Student: The target is a STAS domain-containing protein from Micromonosporaceae, possibly just one domain of it.

Its sequence is: MEISASRDADILRLELHGALDLVTADIVAQRVEQALAEKPAELILDLRYVKFCDSAGIHIMLRARNAAHRQGAGFRIDNVHGIIRRSLEITGVLGVLTAGTDA

The starting minibinder is: SDKELIYQLIKSAADVLNKLGGGPDEIANMIVRNTVKVARRLGFKKEDVERLYRTVRENAKYEEARERMIKIIDEVFAE

Co-folded model of the target and the binder:
């Protein structure tokens, strides 16, 4: 799991590379904690290069959303594709994870 | 296929519950419940879902995680 960050104004984007699963969950959780410590207005998890996501991956994304919301930051995922999009539809969380920050 | 995807999601949700030690975790419970509901809609029988859980749970440490999974499966198929 490789994670790169980019910032546009107060929006912090984490680009995730590889698998979102139980093996990588702690790595992603630590990076999200670090990102939120910078106090962005919105945190985005970019899934363009994520090639696998199971229920552990979904769990960590929802935890990240809750962590962002607890400090008043917006949260969304971006570039959801293929089978990963279907997994989020099946588990009923696509809407809450793709909802952006209201202007 | 949706059936293969549900298989993967149920198995990995069981692993999450096992890692959490069977304690309350609303996100994990919701994921398990939603995936079991879709499995039922796709024609999985309760026994098929329970069998899938048992295979993953052979490495489980915590009785509470197993009990929570079974309770969720029971509740969904009782609806």
């Amino acid at each position: 799991m490789e994670i790169s960050a980019s910032r546009d104004a107060d929006i912090l984007r984490l680009e995730l590379h590889g698998a979102l699963d139980l093996v990588t969950a702690d790595i992603v959780a630590q990076r999200v904690e670090q990102a939120l410590a910078e106090k962005p207005a919105e945190l985005i998890l970019d899934l363009r290069y994520v090639k696998f996501c199971d229920s552990a991956g979904i769990h960590i994304m929802l935890r990240a959303r809750n962590a962002a919301h607890r400090q008043g930051a917006g949260f969304r995922i971006d570039n959801v594709h293929g089978i990963i999009r279907r997994s989020l539809e099946i588990t009923g969380v696509l809407g809450v994870l793709t909802a952006g920050t209201d202007a | 296929s949706d059936k293969e995807l549900i298989y993967q999601l149920i198995k990995s949700a069981a692993d999450v519950l096992n890692k959490l030690g069977g304690g309350p975790d609303e996100i994990a419970n919701m994921i398990v419940r939603n995936t079991v509901k879709v499995a039922r809609r796709l024609g999985f029988k309760k026994e098929d879902v329970e069998r899938l859980y048992r295979t993953v749970r052979e490495n489980a440490k915590y009785e509470e995680a197993r009990e929570r999974m079974i309770k969720i499966i029971d509740e969904v198929f009782a609806e």

Tutor: All structures and effects on binding here are computed by a model, not measured.

Student: Would V to A at position 16 of the binder be predicted to mature affinity?

Tutor: No, it erodes predicted affinity. V16, in the binder's first helix, rests against the target's A56 and H59. Alanine still reaches A56 but loses H59, which suggests that valine's branches are needed to span this patch. The starting design remains the incumbent, our best so far.

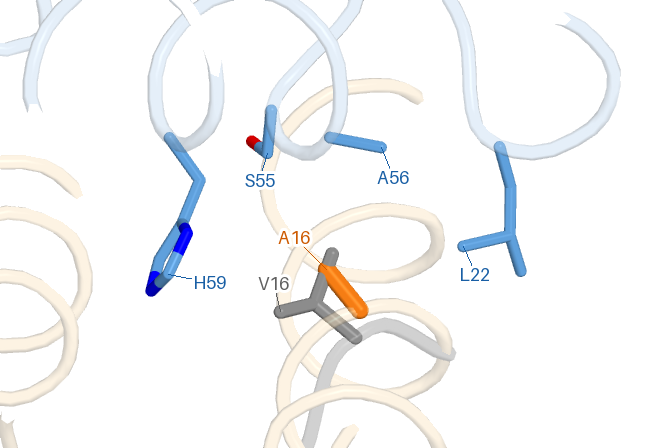
V to A at binder position 16 beside the target's L22, S55, A56 and H59, with the old side chain gray, the new one orange and target residues blue. Each close-up shows one of several predicted models, with close polar atoms joined by dashes; only those that persist from model to model count as bonds in the text.

Student: Does I to A at position 27 raise, lower or preserve predicted binding?

Tutor: It roughly preserves it. I27, in the second helix, lies against the target's H59, L62 and R63. Alanine keeps only L62, which the binder's M30 now touches too. Isoleucine's bulk seems dispensable here, but with no gain, the incumbent stays.

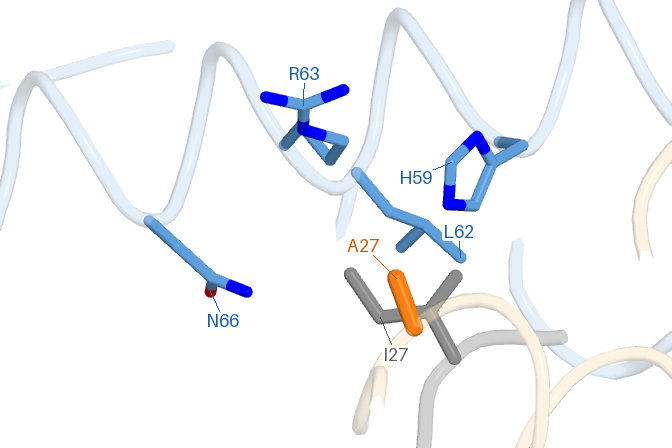
I to A at position 27, with the target's H59, L62, R63 and N66.

Student: Any predicted binding penalty from L to F at position 5?

Tutor: Yes, a large one. L5, in the first helix, nestles against the target's I83, R86 and I90. Phenylalanine keeps those partners and adds S87, so the contacts alone don't explain the loss. Perhaps a rigid, flat ring fits this surface less comfortably than leucine does.

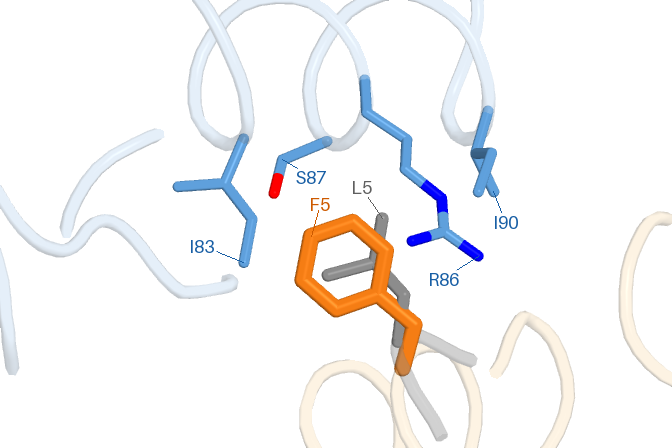
L to F at position 5, with the target's I83, R86, S87 and I90.

Student: True or false: relative to the incumbent, L to K at position 9 is expected to favor binding.

Tutor: False; it is expected to disfavor binding strongly. L9, in the first helix, sits among the target's D54, S87, I90 and T91, with a backbone hydrogen bond to S55. Lysine keeps that bond, reaches I58, and hydrogen bonds to S87 and the C53 backbone, but gives up D54 and I90. Elsewhere, the binder's K19 loses its salt bridge to the target's D26. The new bonds probably can't repay the cost of burying a charge where leucine fits.

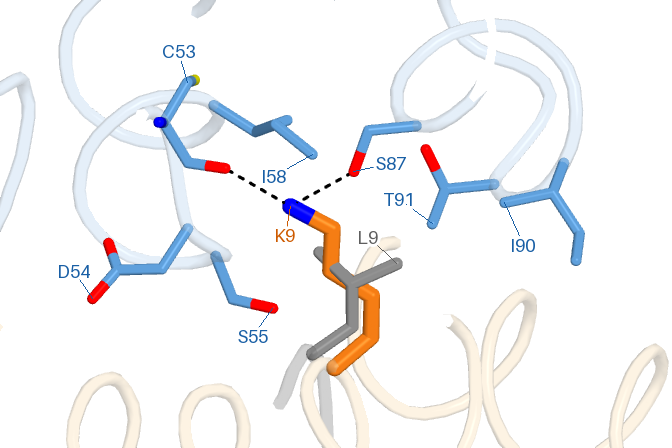
L to K at position 9, with the target's C53, D54, S55, I58, S87, I90 and T91.

Student: Would N to T at position 34 count as affinity-maturing in the model?

Tutor: No, predicted affinity erodes sharply. N34, in the second helix, touches the target's T91 and hydrogen bonds to its backbone. Threonine keeps the touch but not the bond. It is polar too, but its hydroxyl likely falls short of where asparagine's amide reaches.

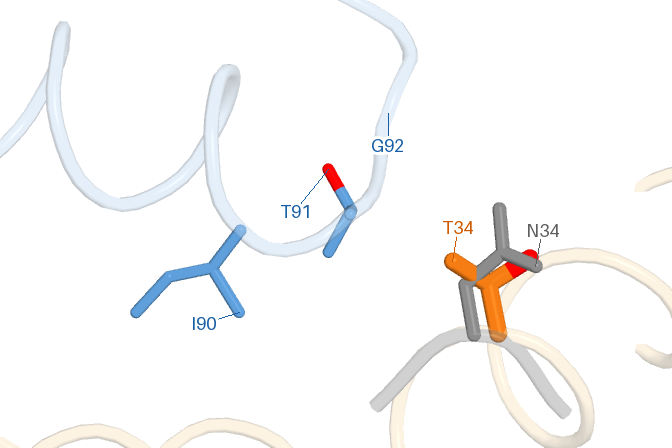
N to T at position 34, with the target's I90, T91 and G92.

Student: Is I to V at position 6 predicted to raise, lower or preserve binding?

Tutor: To preserve it, more or less. I6, in the first helix, leans on the target's I90, whereas the shorter valine only grazes it. That contact appears to contribute little, and the incumbent stays.

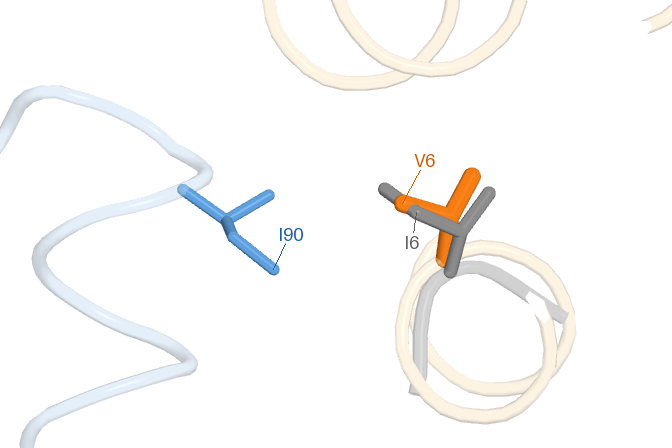
I to V at position 6, with the target's I90.

Student: Does the model expect a binding penalty from L to A at position 20?

Tutor: None; it predicts a bonus. L20, in the first helix, only brushes the target's H59, and alanine has no lasting contact with the target. The binder's L9 also slips away from the target's T91, so the contacts offer no explanation. Possibly a smaller side chain lets its neighbors settle better. This variant becomes the incumbent, and A20 is carried forward.

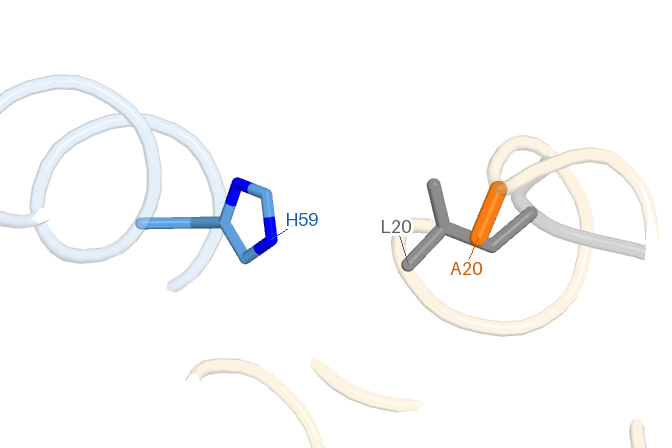
L to A at position 20, with the target's H59.

Student: True or false: with A20 in place, V to A at position 16 would favor predicted binding.

Tutor: False; it disfavors it, this time heavily. Valine still covers the target's A56 and H59, but alanine now holds neither. The binder's L9 regains the target's T91 and its I31 reaches L62, without rescuing the variant. Trimming both 16 and nearby 20 may leave this stretch too little to grip with.

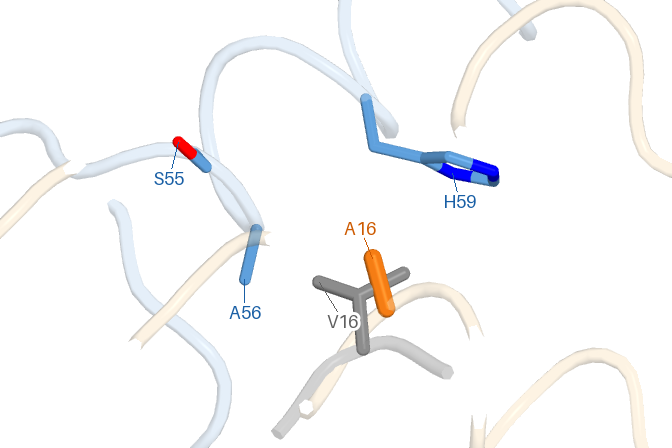
V to A at position 16 in the A20 design, with the target's S55, A56 and H59.

Student: Would A to L at position 28 be a predicted gain in affinity?

Tutor: No, predicted affinity stays about flat. A28, in the second helix, hardly reaches the target's H59, while leucine settles against it. That histidine is already flanked by the binder's V16, D25, I27 and I31, so another neighbor may add little. We keep alanine.

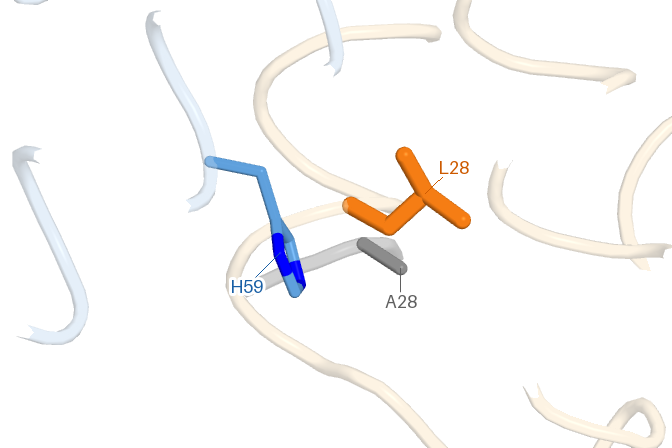
A to L at position 28, with the target's H59.

Student: Tell me whether I to L at position 31 raises, lowers or preserves modelled binding.

Tutor: It essentially preserves it. In the second helix, either side chain lies against the target's I58 and H59. They are equally large and both nonpolar, and the site seems indifferent to where they branch. I31 stays.

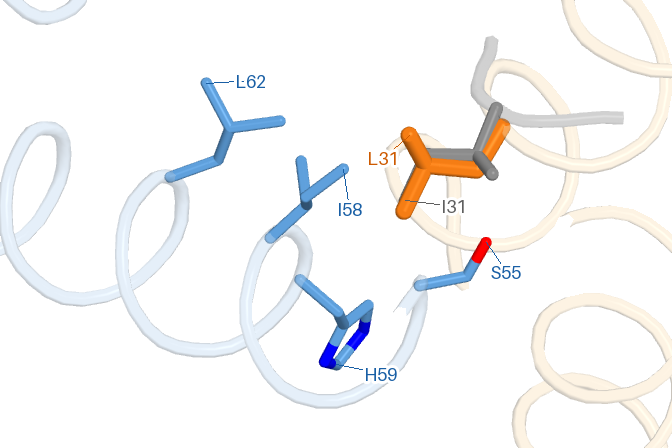
I to L at position 31, with the target's S55, I58, H59 and L62.

Student: Any computed binding penalty from K to R at position 19?

Tutor: None, and no real bonus either. K19, in the first helix, lies against L22 in a loop of the target, and arginine does the same. Both offer a long carbon stem with a positive tip, which plausibly makes them interchangeable. The incumbent keeps lysine.

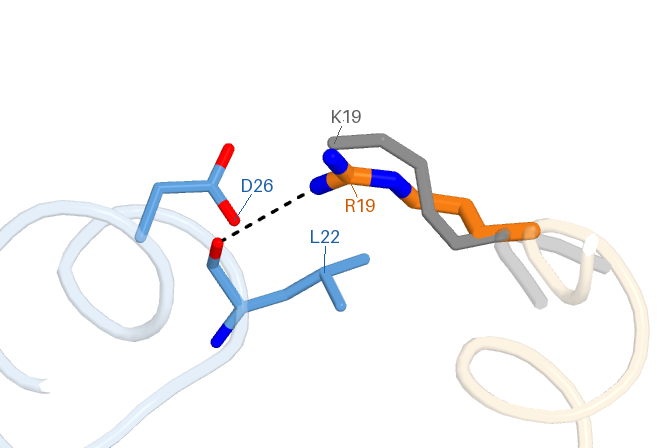
K to R at position 19, with the target's L22 and D26.

Student: True or false: against the incumbent, V to S at position 16 should favor binding in the model.

Tutor: False; predicted binding falls steeply. Valine's packing against the target's A56 and H59 gives way to glancing contact with L22 and A56. Serine is small like alanine and polar besides, so both mutations point to a need for nonpolar bulk here.

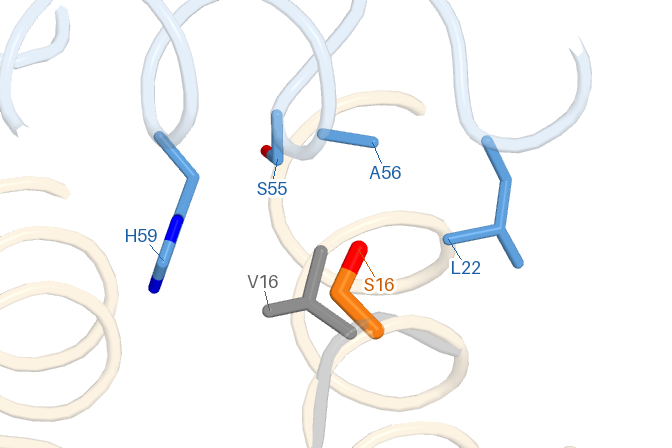
V to S at position 16, with the target's L22, S55, A56 and H59.

Student: Is I to D at position 27 expected to mature affinity?

Tutor: No, it is expected to erode it. Aspartate keeps the target's L62 and hydrogen bonds to N66, but lets go of H59 and R63. Alanine loses those same contacts harmlessly, so the likelier problem is the charge, which is costly to strip of water beside a leucine.

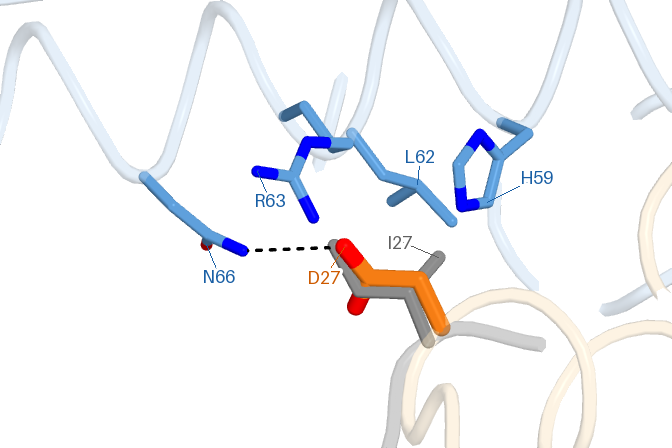
I to D at position 27, with the target's H59, L62, R63 and N66.

Student: Does L to V at position 9 raise, lower or preserve computed binding?

Tutor: It lowers it greatly. The backbone hydrogen bond to the target's S55 survives, but valine trades D54, S87 and I90 for T91 alone. Being nonpolar is apparently not enough, and the site seems to need leucine's reach as well.

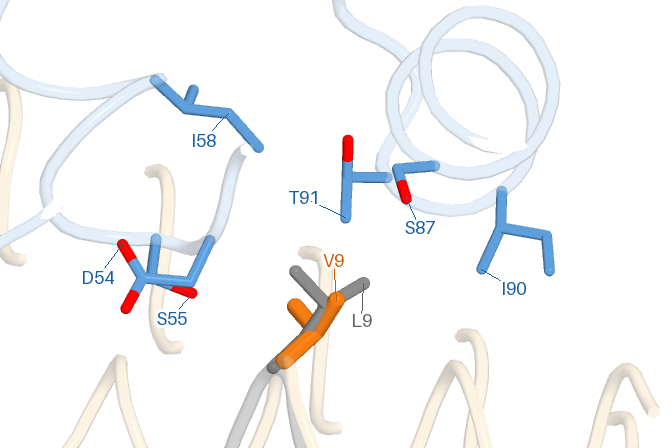
L to V at position 9, with the target's D54, S55, I58, S87, I90 and T91.

Student: Is a binding penalty predicted for K to M at position 11?

Tutor: No penalty, and no bonus to speak of. Neither lysine nor methionine makes steady contact with the target from this spot in the first helix, which presumably explains why removing the charge matters so little. The incumbent stays.

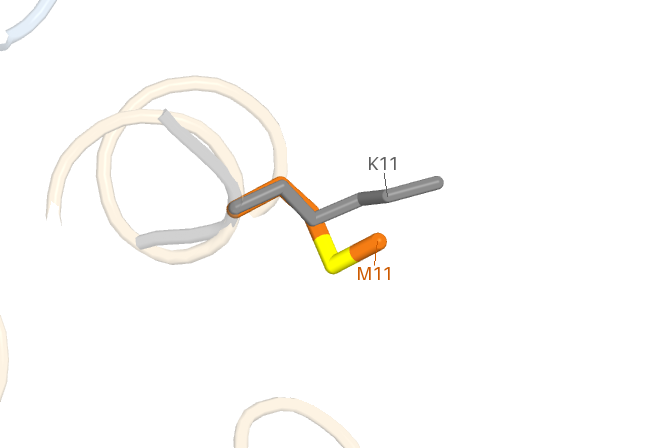
K to M at position 11, with no target residue close enough to be drawn.

Student: True or false: compared with the incumbent, K to L at position 19 is predicted to favor binding.

Tutor: False; it is predicted to disfavor binding. Leucine touches the target's L22 just as lysine does, though the binder's L9 loses the target's S87. Since arginine is tolerated, the positive charge may be what counts. The target's acidic D26 is nearby, although its salt bridge with K19 appears in only some of the modelled complexes.

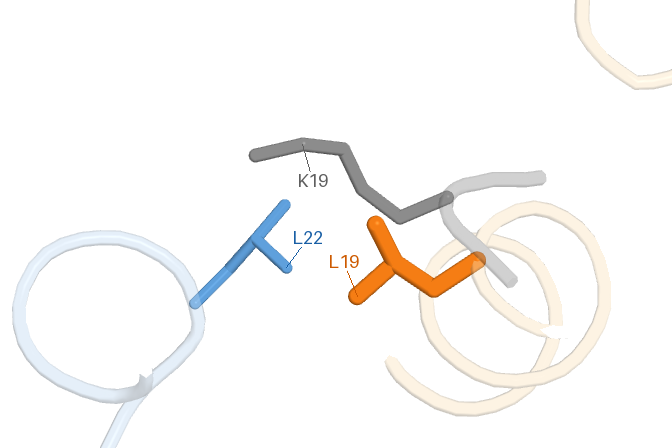
K to L at position 19, with the target's L22.

Student: Would the model consider D to E at position 15 an affinity-maturing mutation?

Tutor: Yes, predicted affinity matures by a wide margin. D15, in the first helix, skims the target's L22. The longer glutamate lies near the target's D54, a like charge that should repel it, so its own contacts don't explain the gain. Elsewhere, the binder's I6 and T35 now meet the target's I90, and its L9 regains T91. Glutamate favors helices more than aspartate does, and might help the binder seat itself. This variant is the new incumbent, carrying E15 and A20.

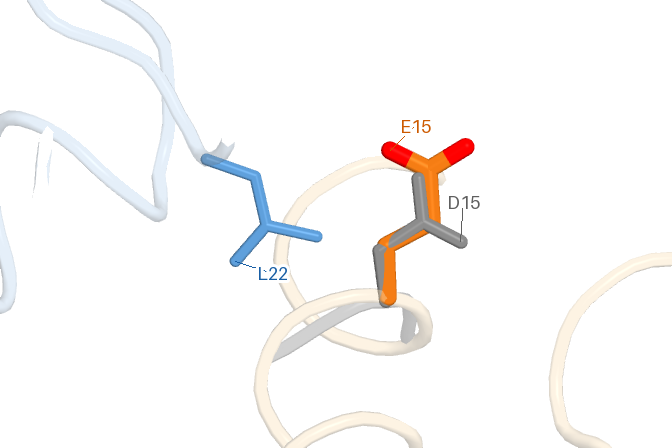
D to E at position 15, with the target's L22.

Student: Would L to D at position 9 raise, lower or preserve predicted binding?

Tutor: It lowers it drastically. Leucine fills the space among the target's D54, S87, I90 and T91, but with aspartate the model finds no reliable placement for the binder, so I can't describe new contacts. A short, charged side chain plausibly combines the drawbacks of valine and lysine, and may also repel D54.

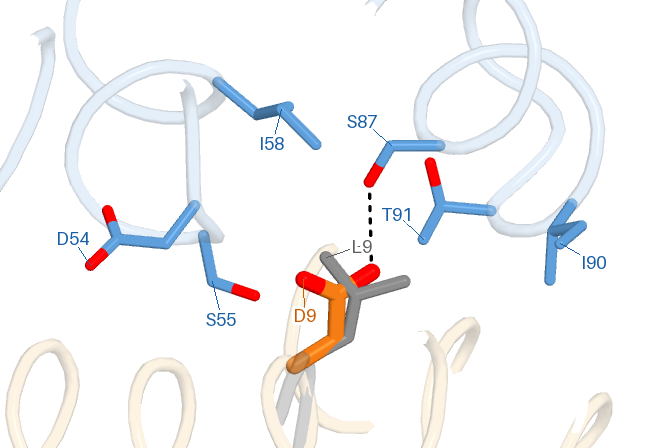
L to D at position 9, with the target's D54, S55, I58, S87, I90 and T91.

Student: Any modelled binding penalty from Q to F at position 8?

Tutor: Yes, a heavy one. Q8, in the first helix, makes only faint contact with the target's F52 and D54. Phenylalanine presses against both, but the binder's L5, I6 and L9 all lose the target's I90. The ring may tilt the helix, gaining contact on one side at the expense of more valuable packing on the other.

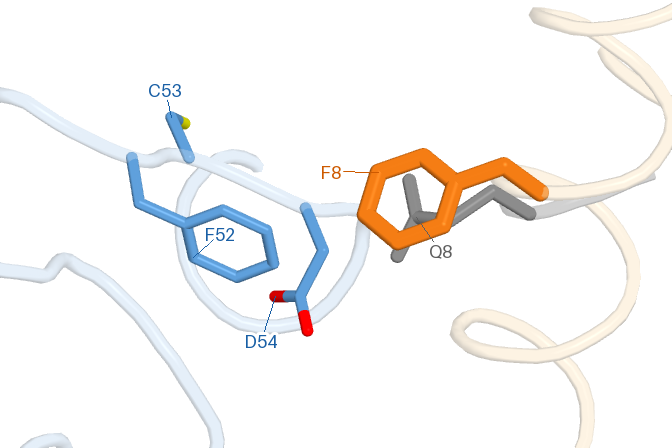
Q to F at position 8, with the target's F52, C53 and D54.

Student: Which design comes out best overall?

Tutor: The one with L to A at position 20 and D to E at position 15. It is predicted to bind far better than the starting design, and the model is confident about its interface.

Its sequence is: SDKELIYQLIKSAAEVLNKAGGGPDEIANMIVRNTVKVARRLGFKKEDVERLYRTVRENAKYEEARERMIKIIDEVFAE

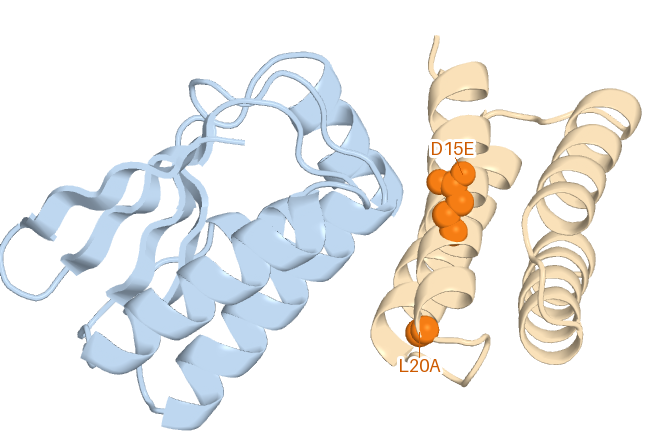
The final complex, with the target pale blue, the binder pale orange and the side chains that differ from the start as orange spheres.

Student: So what does this target want from a binder?

Tutor: The predictions favor well-fitted nonpolar side chains along the first helix: leucine at 5 against the target's I83, R86 and I90, leucine at 9 among D54, S87, I90 and T91, and valine at 16 over A56 and H59. From the second helix, they favor asparagine at 34, hydrogen bonded to the target's T91 backbone. They also prefer a positive side chain at 19, glutamate at 15 and a small residue at 20, though the reasons for these are less certain.

The binder's D2 forms a salt bridge with the target's R86, while its S12 and D25 hydrogen bond to the target's S55 and H59 respectively, but no variant tests their importance. Binder positions 6, 11, 28 and 31 accept the mutations tried, and 27 accepts alanine.

The predictions argue against phenylalanine at 5 or 8, a charged or shorter side chain at 9, shrinking 16, leucine at 19, aspartate at 27 and giving up the hydrogen bond at 34. On this surface, they favor a close fit over simply adding contacts.